# Side-chain choices in a minibinder against biotinylated protein TB7.3

The target is biotinylated protein TB7.3 from Actinomycetes.

Target sequence: MIEVRSEMVASVWKITASIGEAVQPDSVVVVLESMKMEIPVLAGAAGTIDALHVSEGDSVDEDGLIATIRP

Starting binder sequence: GNEADEPSDEEQLQLFLRLARKTARRIRRYRREHGDEDAVRRMVRIYRESLYRFYERFVEESDDEELVELKRKGYRRFLELAAQ

Here is the predicted structure of the unmutated complex.
């Protein structure tokens, strides 16, 4: 499994990918918000979304797990 | 807003700079490991647009030239690191 993690402390504003969805490295999985900055989080790999570990409105810490990808 | 409830300008700037460095480093690692220039170009475009939109809004809304210059530095650093 490939892990998609947050680069920083933020809130989950939107979840833009679904479990079972095929993704590419540049596919946006979620959009985070920190200090009014919208931060797209990319899959960073090709594969299929295996799980989402966050919900809209959640807070995430730096390196917090967002999703897993099955290559 | 309330400084206790919202990040200060300095805190916001430091987070902006950290984000710019981390995303650039991640994209550069991907390039090194996979050599997929098209994917890298698409990833860079997405973050460039996000960071630039935030930077541009800040320039329009701020008279604090030091803060604007520091954010410009972060944006430039992102482009430099992502291009390597």
């Amino acid at each position: 499994m490939i892990e998609v993690r947050s680069e920083m402390v933020a809130s989950v504003w939107k979840i833009t990918a679904s479990i079972g969805e095929a993704v590419q490295p540049d596919s946006v999985v979620v959009v985070l918000e920190s200090m009014k900055m919208e931060i797209p989080v990319l899959a960073g790999a090709a594969g299929t979304i295996d799980a989402l570990h966050v919900s809209e409105g959640d807070s995430v810490d730096e390196d917090g797990l967002i999703a897993t990808i099955r290559p | 807003g309330n400084e206790a409830d919202e990040p200060s300008d300095e805190e916001q700037l430091q987070l902006f700079l950290r984000l710019a460095r981390k995303t650039a480093r991640r994209i550069r690692r991907y390039r090194r490991e996979h050599g997929d220039e098209d994917a890298v170009r698409r990833m860079v475009r997405i973050y460039r647009e996000s960071l630039y939109r935030f930077y541009e809004r800040f320039v329009e809304e701020s008279d604090d030239e030091e803060l604007v210059e520091l954010k410009r530095k972060g944006y430039r650093r992102f482009l430099e690191l992502a291009a390597q």

All structures and binding effects here are model predictions, and experiments might show something different.

## 1. Leu15Ala + Arg18Phe + Gly74Ala

In the binder's first helix, Leu15 packs against target Met8 and Met35. Neighboring Arg18 makes no steady contact, nor does Gly74 in the third helix.

The three swaps are predicted to boost binding, and this design becomes the parent sequence. Ala15 keeps only Met35, while Phe18 takes over Met8. Binder Glu6 gains a salt bridge to target Lys36, although two hydrogen bonds to the target backbone disappear. An aromatic ring suits methionine's flexible, nonpolar side chain, and Ala74 may stabilize its helix, but the contributions cannot be separated.

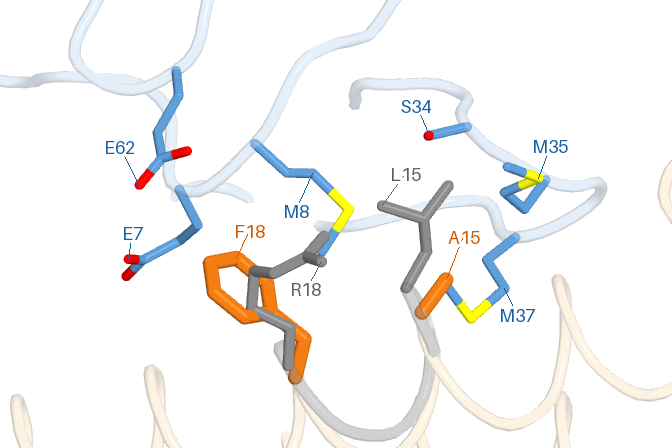
Leu15Ala and Arg18Phe near target Met8 and Met35, with old side chains in gray, new ones in orange and target residues in blue. In every panel, a dashed line is a polar contact in that particular model; the text counts only contacts that most of the models share.

## 2. Tyr47Leu + Glu49Ser

Tyr47, in the binder's second helix, packs on target Pro40 and Leu42 and hydrogen-bonds to the Pro40 backbone. Glu49 has no steady partner on the target.

This design underperforms the parent sequence in silico and is set aside. Leu47 retains only Leu42, and binder Arg57 loses its salt bridge to target Glu38. The lost contacts could matter, but so could Ser49, since serine favors helices less than glutamate does.

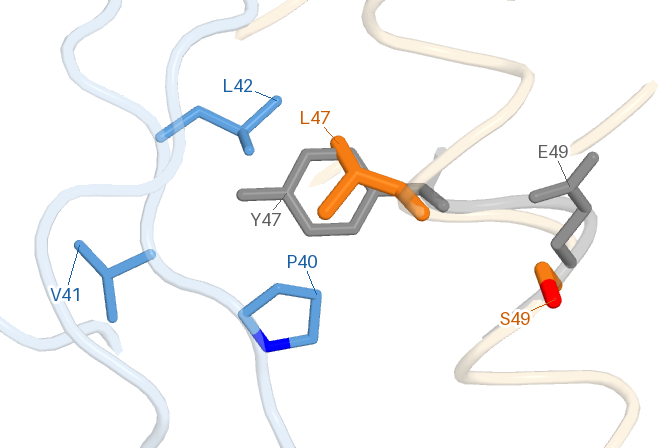
Tyr47Leu and Glu49Ser with target Pro40, Val41 and Leu42.

## 3. Arg26Gln + Tyr47Asn + Ser50Glu

Binder Arg26 forms a salt bridge with target Glu7. Tyr47 and Ser50 both rest on target Pro40, and Tyr47 also meets Leu42.

The combination is predicted to weaken binding sharply and is dropped. No reliable bound arrangement emerges, so new contacts cannot be read. Plausibly, removing a charge pair while placing polar groups against a nonpolar patch is too much to tolerate.

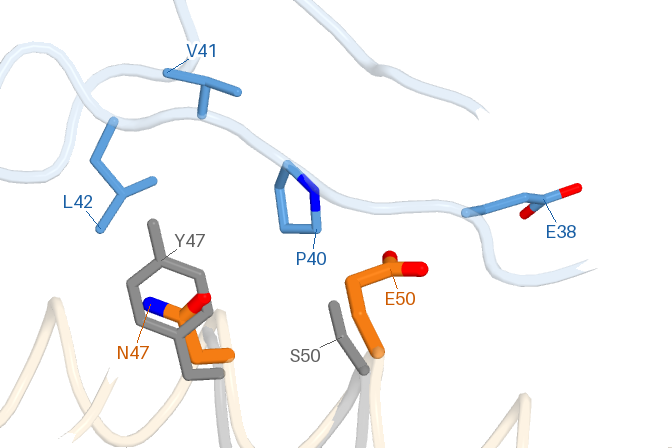
Tyr47Asn and Ser50Glu with target Glu38, Pro40 and Leu42.

## 4. Gln12Ile + Arg45Ser + Lys73Glu

Gln12, in the binder's first helix, hydrogen-bonds to the backbone of target Met35. Arg45 and Lys73 have no lasting target contacts.

These swaps are expected to reduce affinity, so the parent sequence stays. Ile12 only grazes Met35, and its side chain cannot form hydrogen bonds. The other swaps make the binder more negative, which may also be unhelpful against an acidic target.

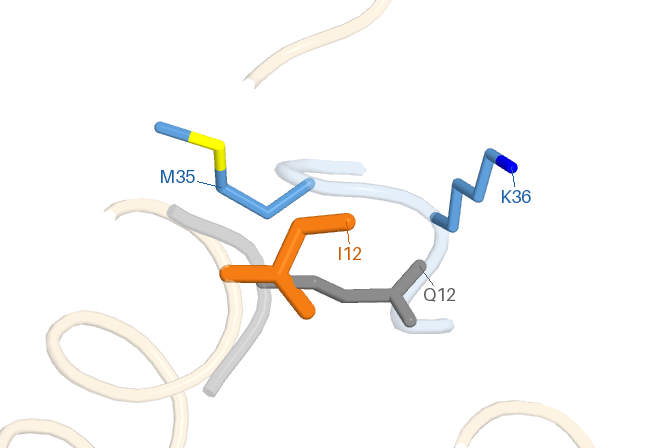
Gln12Ile beside target Met35 and Lys36.

## 5. Ser8Glu + Val40Ala + Phe54Ala

Phe54, in the binder's second helix, packs on target Met37 and Glu38. Binder Ser8, in a loop, and Val40 make no steady contact.

The design is predicted to strengthen binding and becomes the parent sequence. Ala54 still touches Met37. Binder Ser50 regains a hydrogen bond to the target's Glu38 backbone, while Arg57 trades its Glu38 salt bridge for packing on Lys36. A smaller residue at 54 may let the helix settle against the target strand, though the other two swaps could contribute.

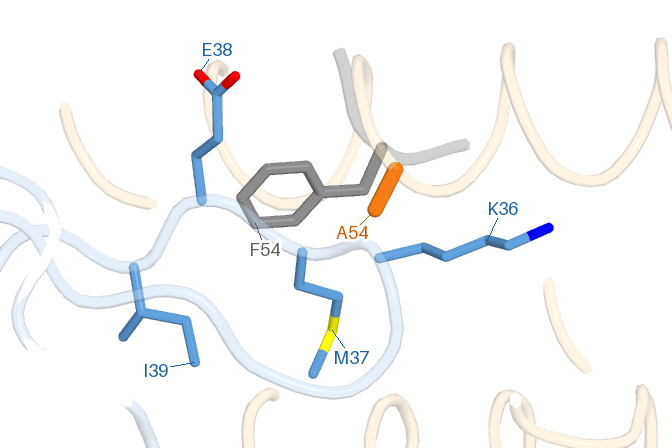
Phe54Ala beside target Lys36, Met37 and Glu38.

## 6. Pro7Ala + Glu11Met + Met43Phe

Binder Pro7, in the loop before the first helix, packs on target Met35 and Lys36, and Glu11 also touches Met35. Met43, in the second helix, covers target Pro25, Asp26 and Leu42.

A large drop in binding is predicted, and the swaps are discarded. Met11 and Phe43 keep the same partners, but Ala7 loses both, and binder Glu6 and Gln12 let go of Lys36. Proline's rigidity may have helped position this loop; the bulkier Phe43 may also fit less well.

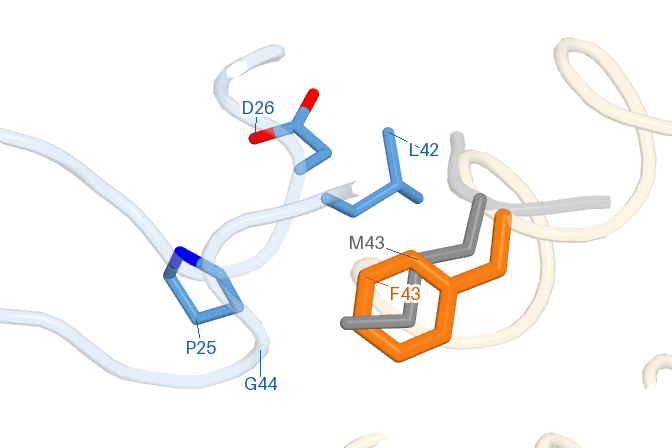
Met43Phe beside target Pro25, Asp26 and Leu42.

## 7. Glu11Phe + Tyr47Trp + Ala54Tyr

Binder Glu11 touches target Met35 and Ala54 touches Met37. Tyr47 lies on target Pro40 and Leu42, hydrogen-bonding to the Pro40 backbone.

This design is predicted to impair binding severely, leaving the parent sequence in place. Phe11 and Tyr54 keep the old partners, and Trp47 adds Ile39 but loses the hydrogen bond. The binder's Glu6 parts from target Lys36, and its Pro7 from Met35. Three enlarged side chains may shift how the helices sit.

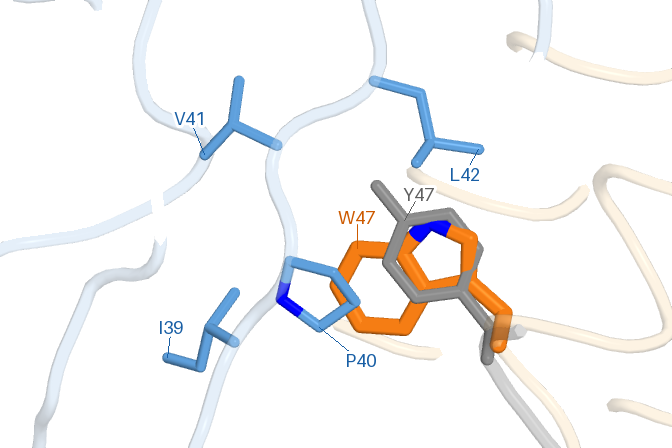
Tyr47Trp beside target Ile39, Pro40 and Leu42.

## 8. Lys22Tyr + Arg57Met

Lys22, in the binder's first helix, forms salt bridges with target Glu7 and Glu62. Arg57, in the second, packs on target Lys36 and hydrogen-bonds to its backbone.

The pair is expected to reduce affinity greatly and is not kept. Tyr22 and Met57 still pack on Glu7 and Lys36, respectively, but those salt bridges and the hydrogen bond vanish, as does binder Glu6's link to Lys36. Packing alone probably cannot replace these polar interactions.

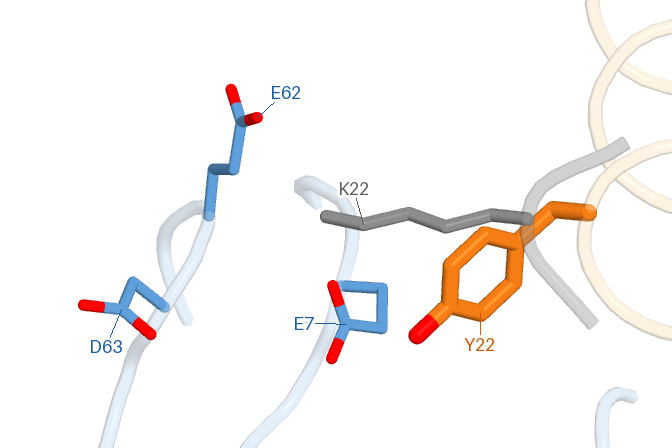
Lys22Tyr near target Glu7, Glu62 and Asp63.

## 9. Glu11Met + Arg42Lys + Ala54Tyr

Arg42, in the binder's second helix, forms a salt bridge with target Asp26. Glu11 and Ala54 touch target Met35 and Met37, respectively.

The design falls far short in silico, and the parent sequence stands. Met11 stays on Met35, and Lys42 touches Asp26 without the salt bridge. Tyr54 adds packing on Lys36 and Glu38 and a hydrogen bond to the Glu38 backbone, yet the binder's Glu6 again loses Lys36. Tyr54 has now appeared in two poor designs, consistent with a preference for a small residue, although both also change position 11.

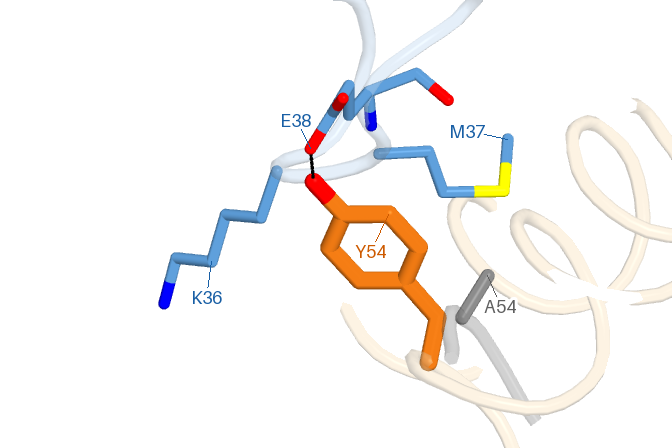
Ala54Tyr beside target Lys36, Met37 and Glu38.

## 10. Leu17Gln + Tyr47Leu

Leu17, in the binder's first helix, has no steady target contact. Tyr47 still packs on target Pro40 and Leu42 and bonds to the Pro40 backbone.

The swaps are predicted to improve binding, and this becomes the parent sequence. Leu47 touches only Leu42, Gln17 makes no steady contact, and binder Ile46 now reaches target Val28. Tyrosine's hydrogen bond thus appears dispensable. Leu47 also featured in design 2, which fared worse, so the accompanying swap or the changed parent sequence probably accounts for the difference.

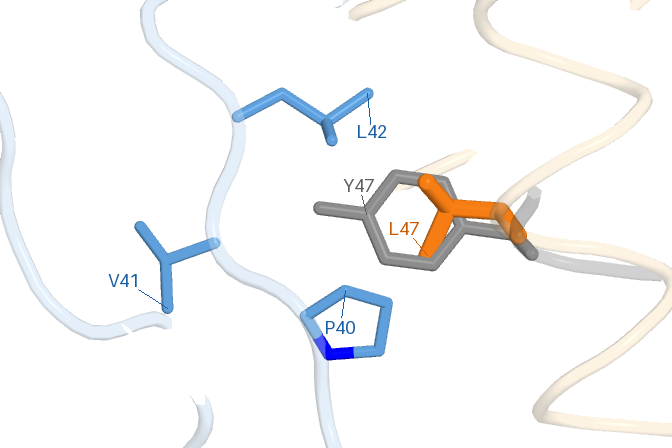
Tyr47Leu beside target Pro40, Val41 and Leu42.

## 11. Thr23Arg + Tyr30Val + Asp38Gly

Along the binder's first helix, Thr23 packs on target Glu7 and Tyr30 on target Pro25. Binder Asp38 has no steady partner.

This set is predicted to diminish binding and is left behind. Arg23 gains a salt bridge to Glu7 and a hydrogen bond to the target's Pro40 backbone, but binder Lys22 and Arg26 lose their own Glu7 bridges, suggesting competition. Val30 no longer reaches Pro25, and Gly38 may loosen the second helix.

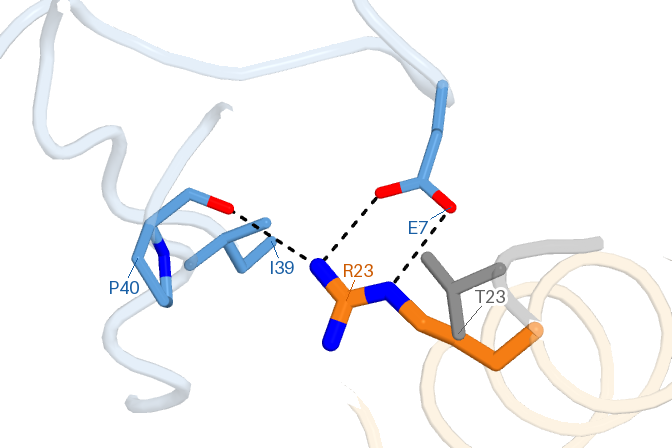
Thr23Arg near target Glu7, Ile39 and Pro40.

## 12. Gln12Ile + Val44Ile

Binder Gln12 now packs against target Lys36, while Val44, in the second helix, makes no steady contact.

The two swaps are predicted to weaken binding substantially, and neither is kept. Ile12 still touches Lys36, and binder Leu47 even gains target Pro40. The contacts do not explain the decline.

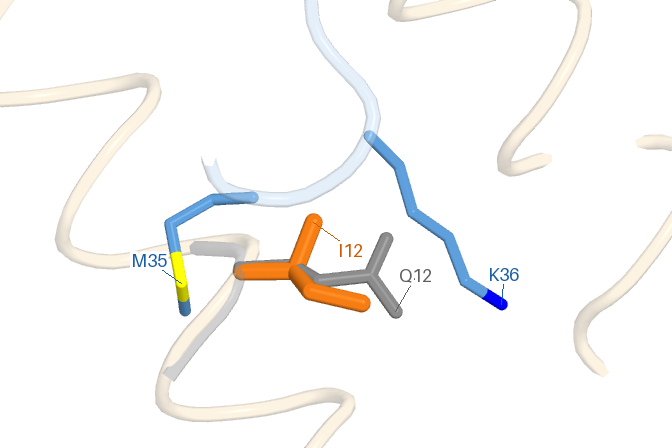
Gln12Ile with target Met35 and Lys36.

## 13. Gln12Ile + Asp63Pro

Gln12, on target Lys36, is swapped this time alongside binder Asp63, a loop residue without steady target contacts.

The design underperforms in silico, so the parent sequence remains. Ile12 keeps Lys36, but binder Glu11 loses target Met35. All three designs with Ile12 fare worse, suggesting that a branched, nonpolar residue suits this site less than glutamine, although the swap is never tested alone.

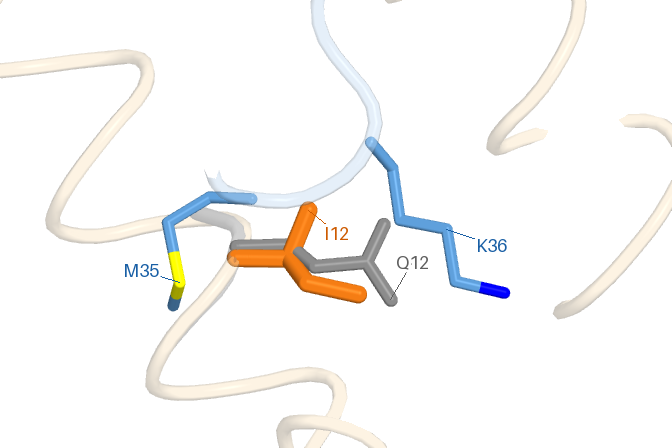
Gln12Ile next to target Met35 and Lys36.

## 14. Phe18Tyr + Leu19Val + Glu61Ala

Binder Phe18 packs on target Met8, and Leu19 spans target Glu7, Met8, Met37 and Ile39. Glu61, in the second helix, forms a salt bridge with target Lys36.

Affinity is expected to fall, and the design is not adopted. Tyr18 keeps Met8 and adds hydrogen bonds to target Glu62 and the Val9 backbone. However, Ala61 loses Lys36, the shorter Val19 loses Glu7, and binder Lys22 loses its Glu7 salt bridge. These losses may outweigh the new bonds.

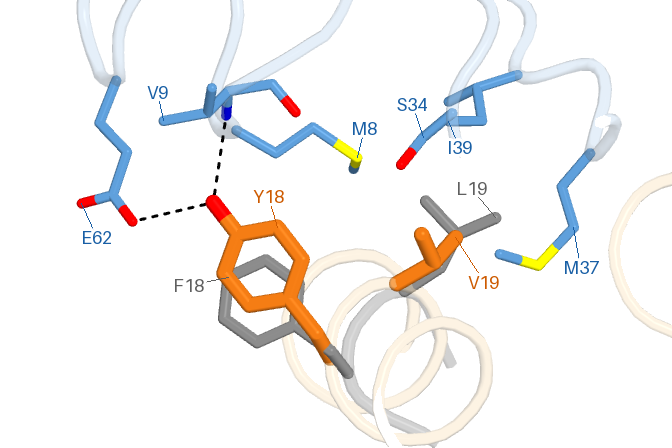
Leu19Val and Phe18Tyr near target Met8, Val9, Met37, Ile39 and Glu62, with the old binder laid onto the new pose.

## 15. Glu11Ala + Val59Ala + Glu65Leu

Binder Glu11 packs on target Met35. Val59 and Glu65, in the second and third helices, make no steady contact.

Predicted binding is essentially unchanged, and the parent sequence is retained. Ala11 only brushes Met35, and the other two positions still lack partners. Glu11's packing probably contributes little, unless the swaps offset one another.

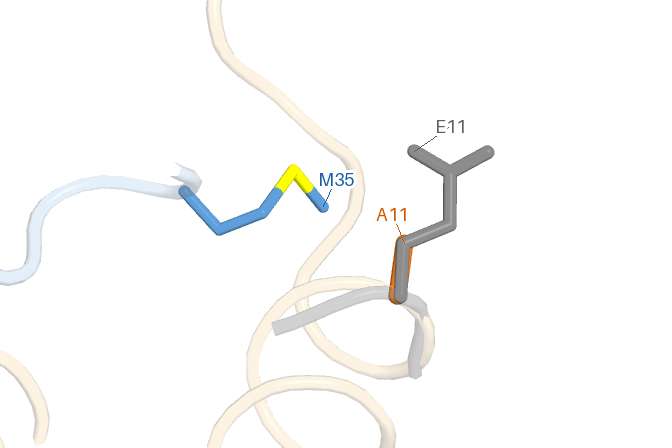
Glu11Ala beside target Met35.

## 16. Phe18Ile + Lys22Pro + Tyr30His

Binder Phe18 packs on target Met8 and Tyr30 on Pro25. Lys22 forms salt bridges with target Glu7, Glu62 and Asp63 and hydrogen-bonds to the Glu7 backbone.

The swaps are predicted to impair binding drastically and are discarded. The complex cannot be modelled with confidence. Pro22 is a likely culprit, since it removes the charge and tends to break a helix, but the other swaps may add to the damage.

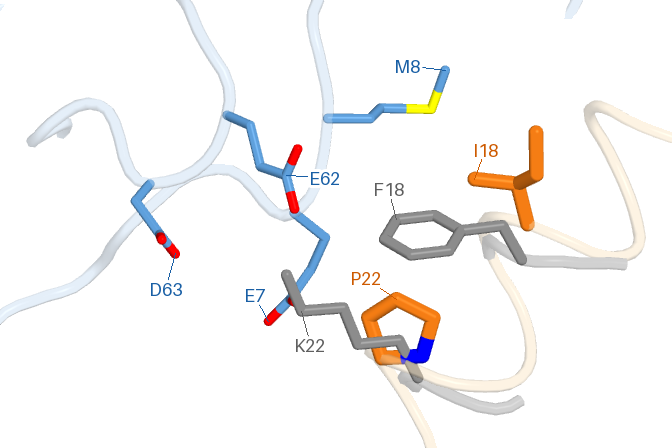
Lys22Pro and Phe18Ile with target Glu7, Met8, Glu62 and Asp63.

## What the predictions favor

Design 10 is the best overall, with a confidently modelled interface and far better predicted binding than the start. It carries Ser8Glu + Leu15Ala + Leu17Gln + Arg18Phe + Val40Ala + Tyr47Leu + Phe54Ala + Gly74Ala.

Final sequence: GNEADEPEDEEQLQAFQFLARKTARRIRRYRREHGDEDAARRMVRILRESLYRAYERFVEESDDEELVELKRKAYRRFLELAAQ

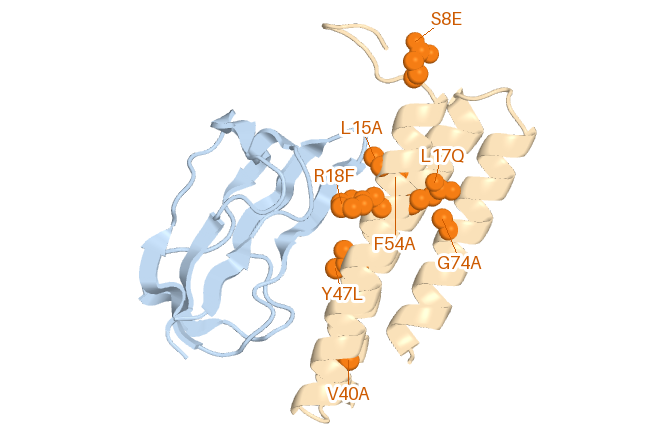
The final complex, with the target in pale blue, the binder in pale orange and side chains that differ from the start as orange spheres.

The predictions favor two helices that lay nonpolar side chains across the target. Binder Ala15, Phe16, Phe18, Leu19 and Ala54 cover the target's Met8, Met35, Met37 and Ile39. Tyr30, Ala39, Met43, Ile46 and Leu47 cover its Pro25, Val28, Pro40 and Leu42. The favored pattern has an aromatic ring at 18, leucine at 19 and 47, and small residues at 15 and 54.

Around this packing, the predictions favor matched charges: binder Lys22 and Arg26 at the acidic cluster around target Glu7, Arg42 at target Asp26, and Glu61 at target Lys36. Binder Ser50 and Arg57 hydrogen-bond to the target backbone, and glutamine appears preferable to isoleucine at 12.

Since every design combines swaps, the cautions are inferences. The predictions argue against removing those charges, crowding target Glu7 with another arginine, putting large residues at binder positions 11 and 54, placing asparagine at 47 together with glutamate at 50, and introducing proline into the first helix.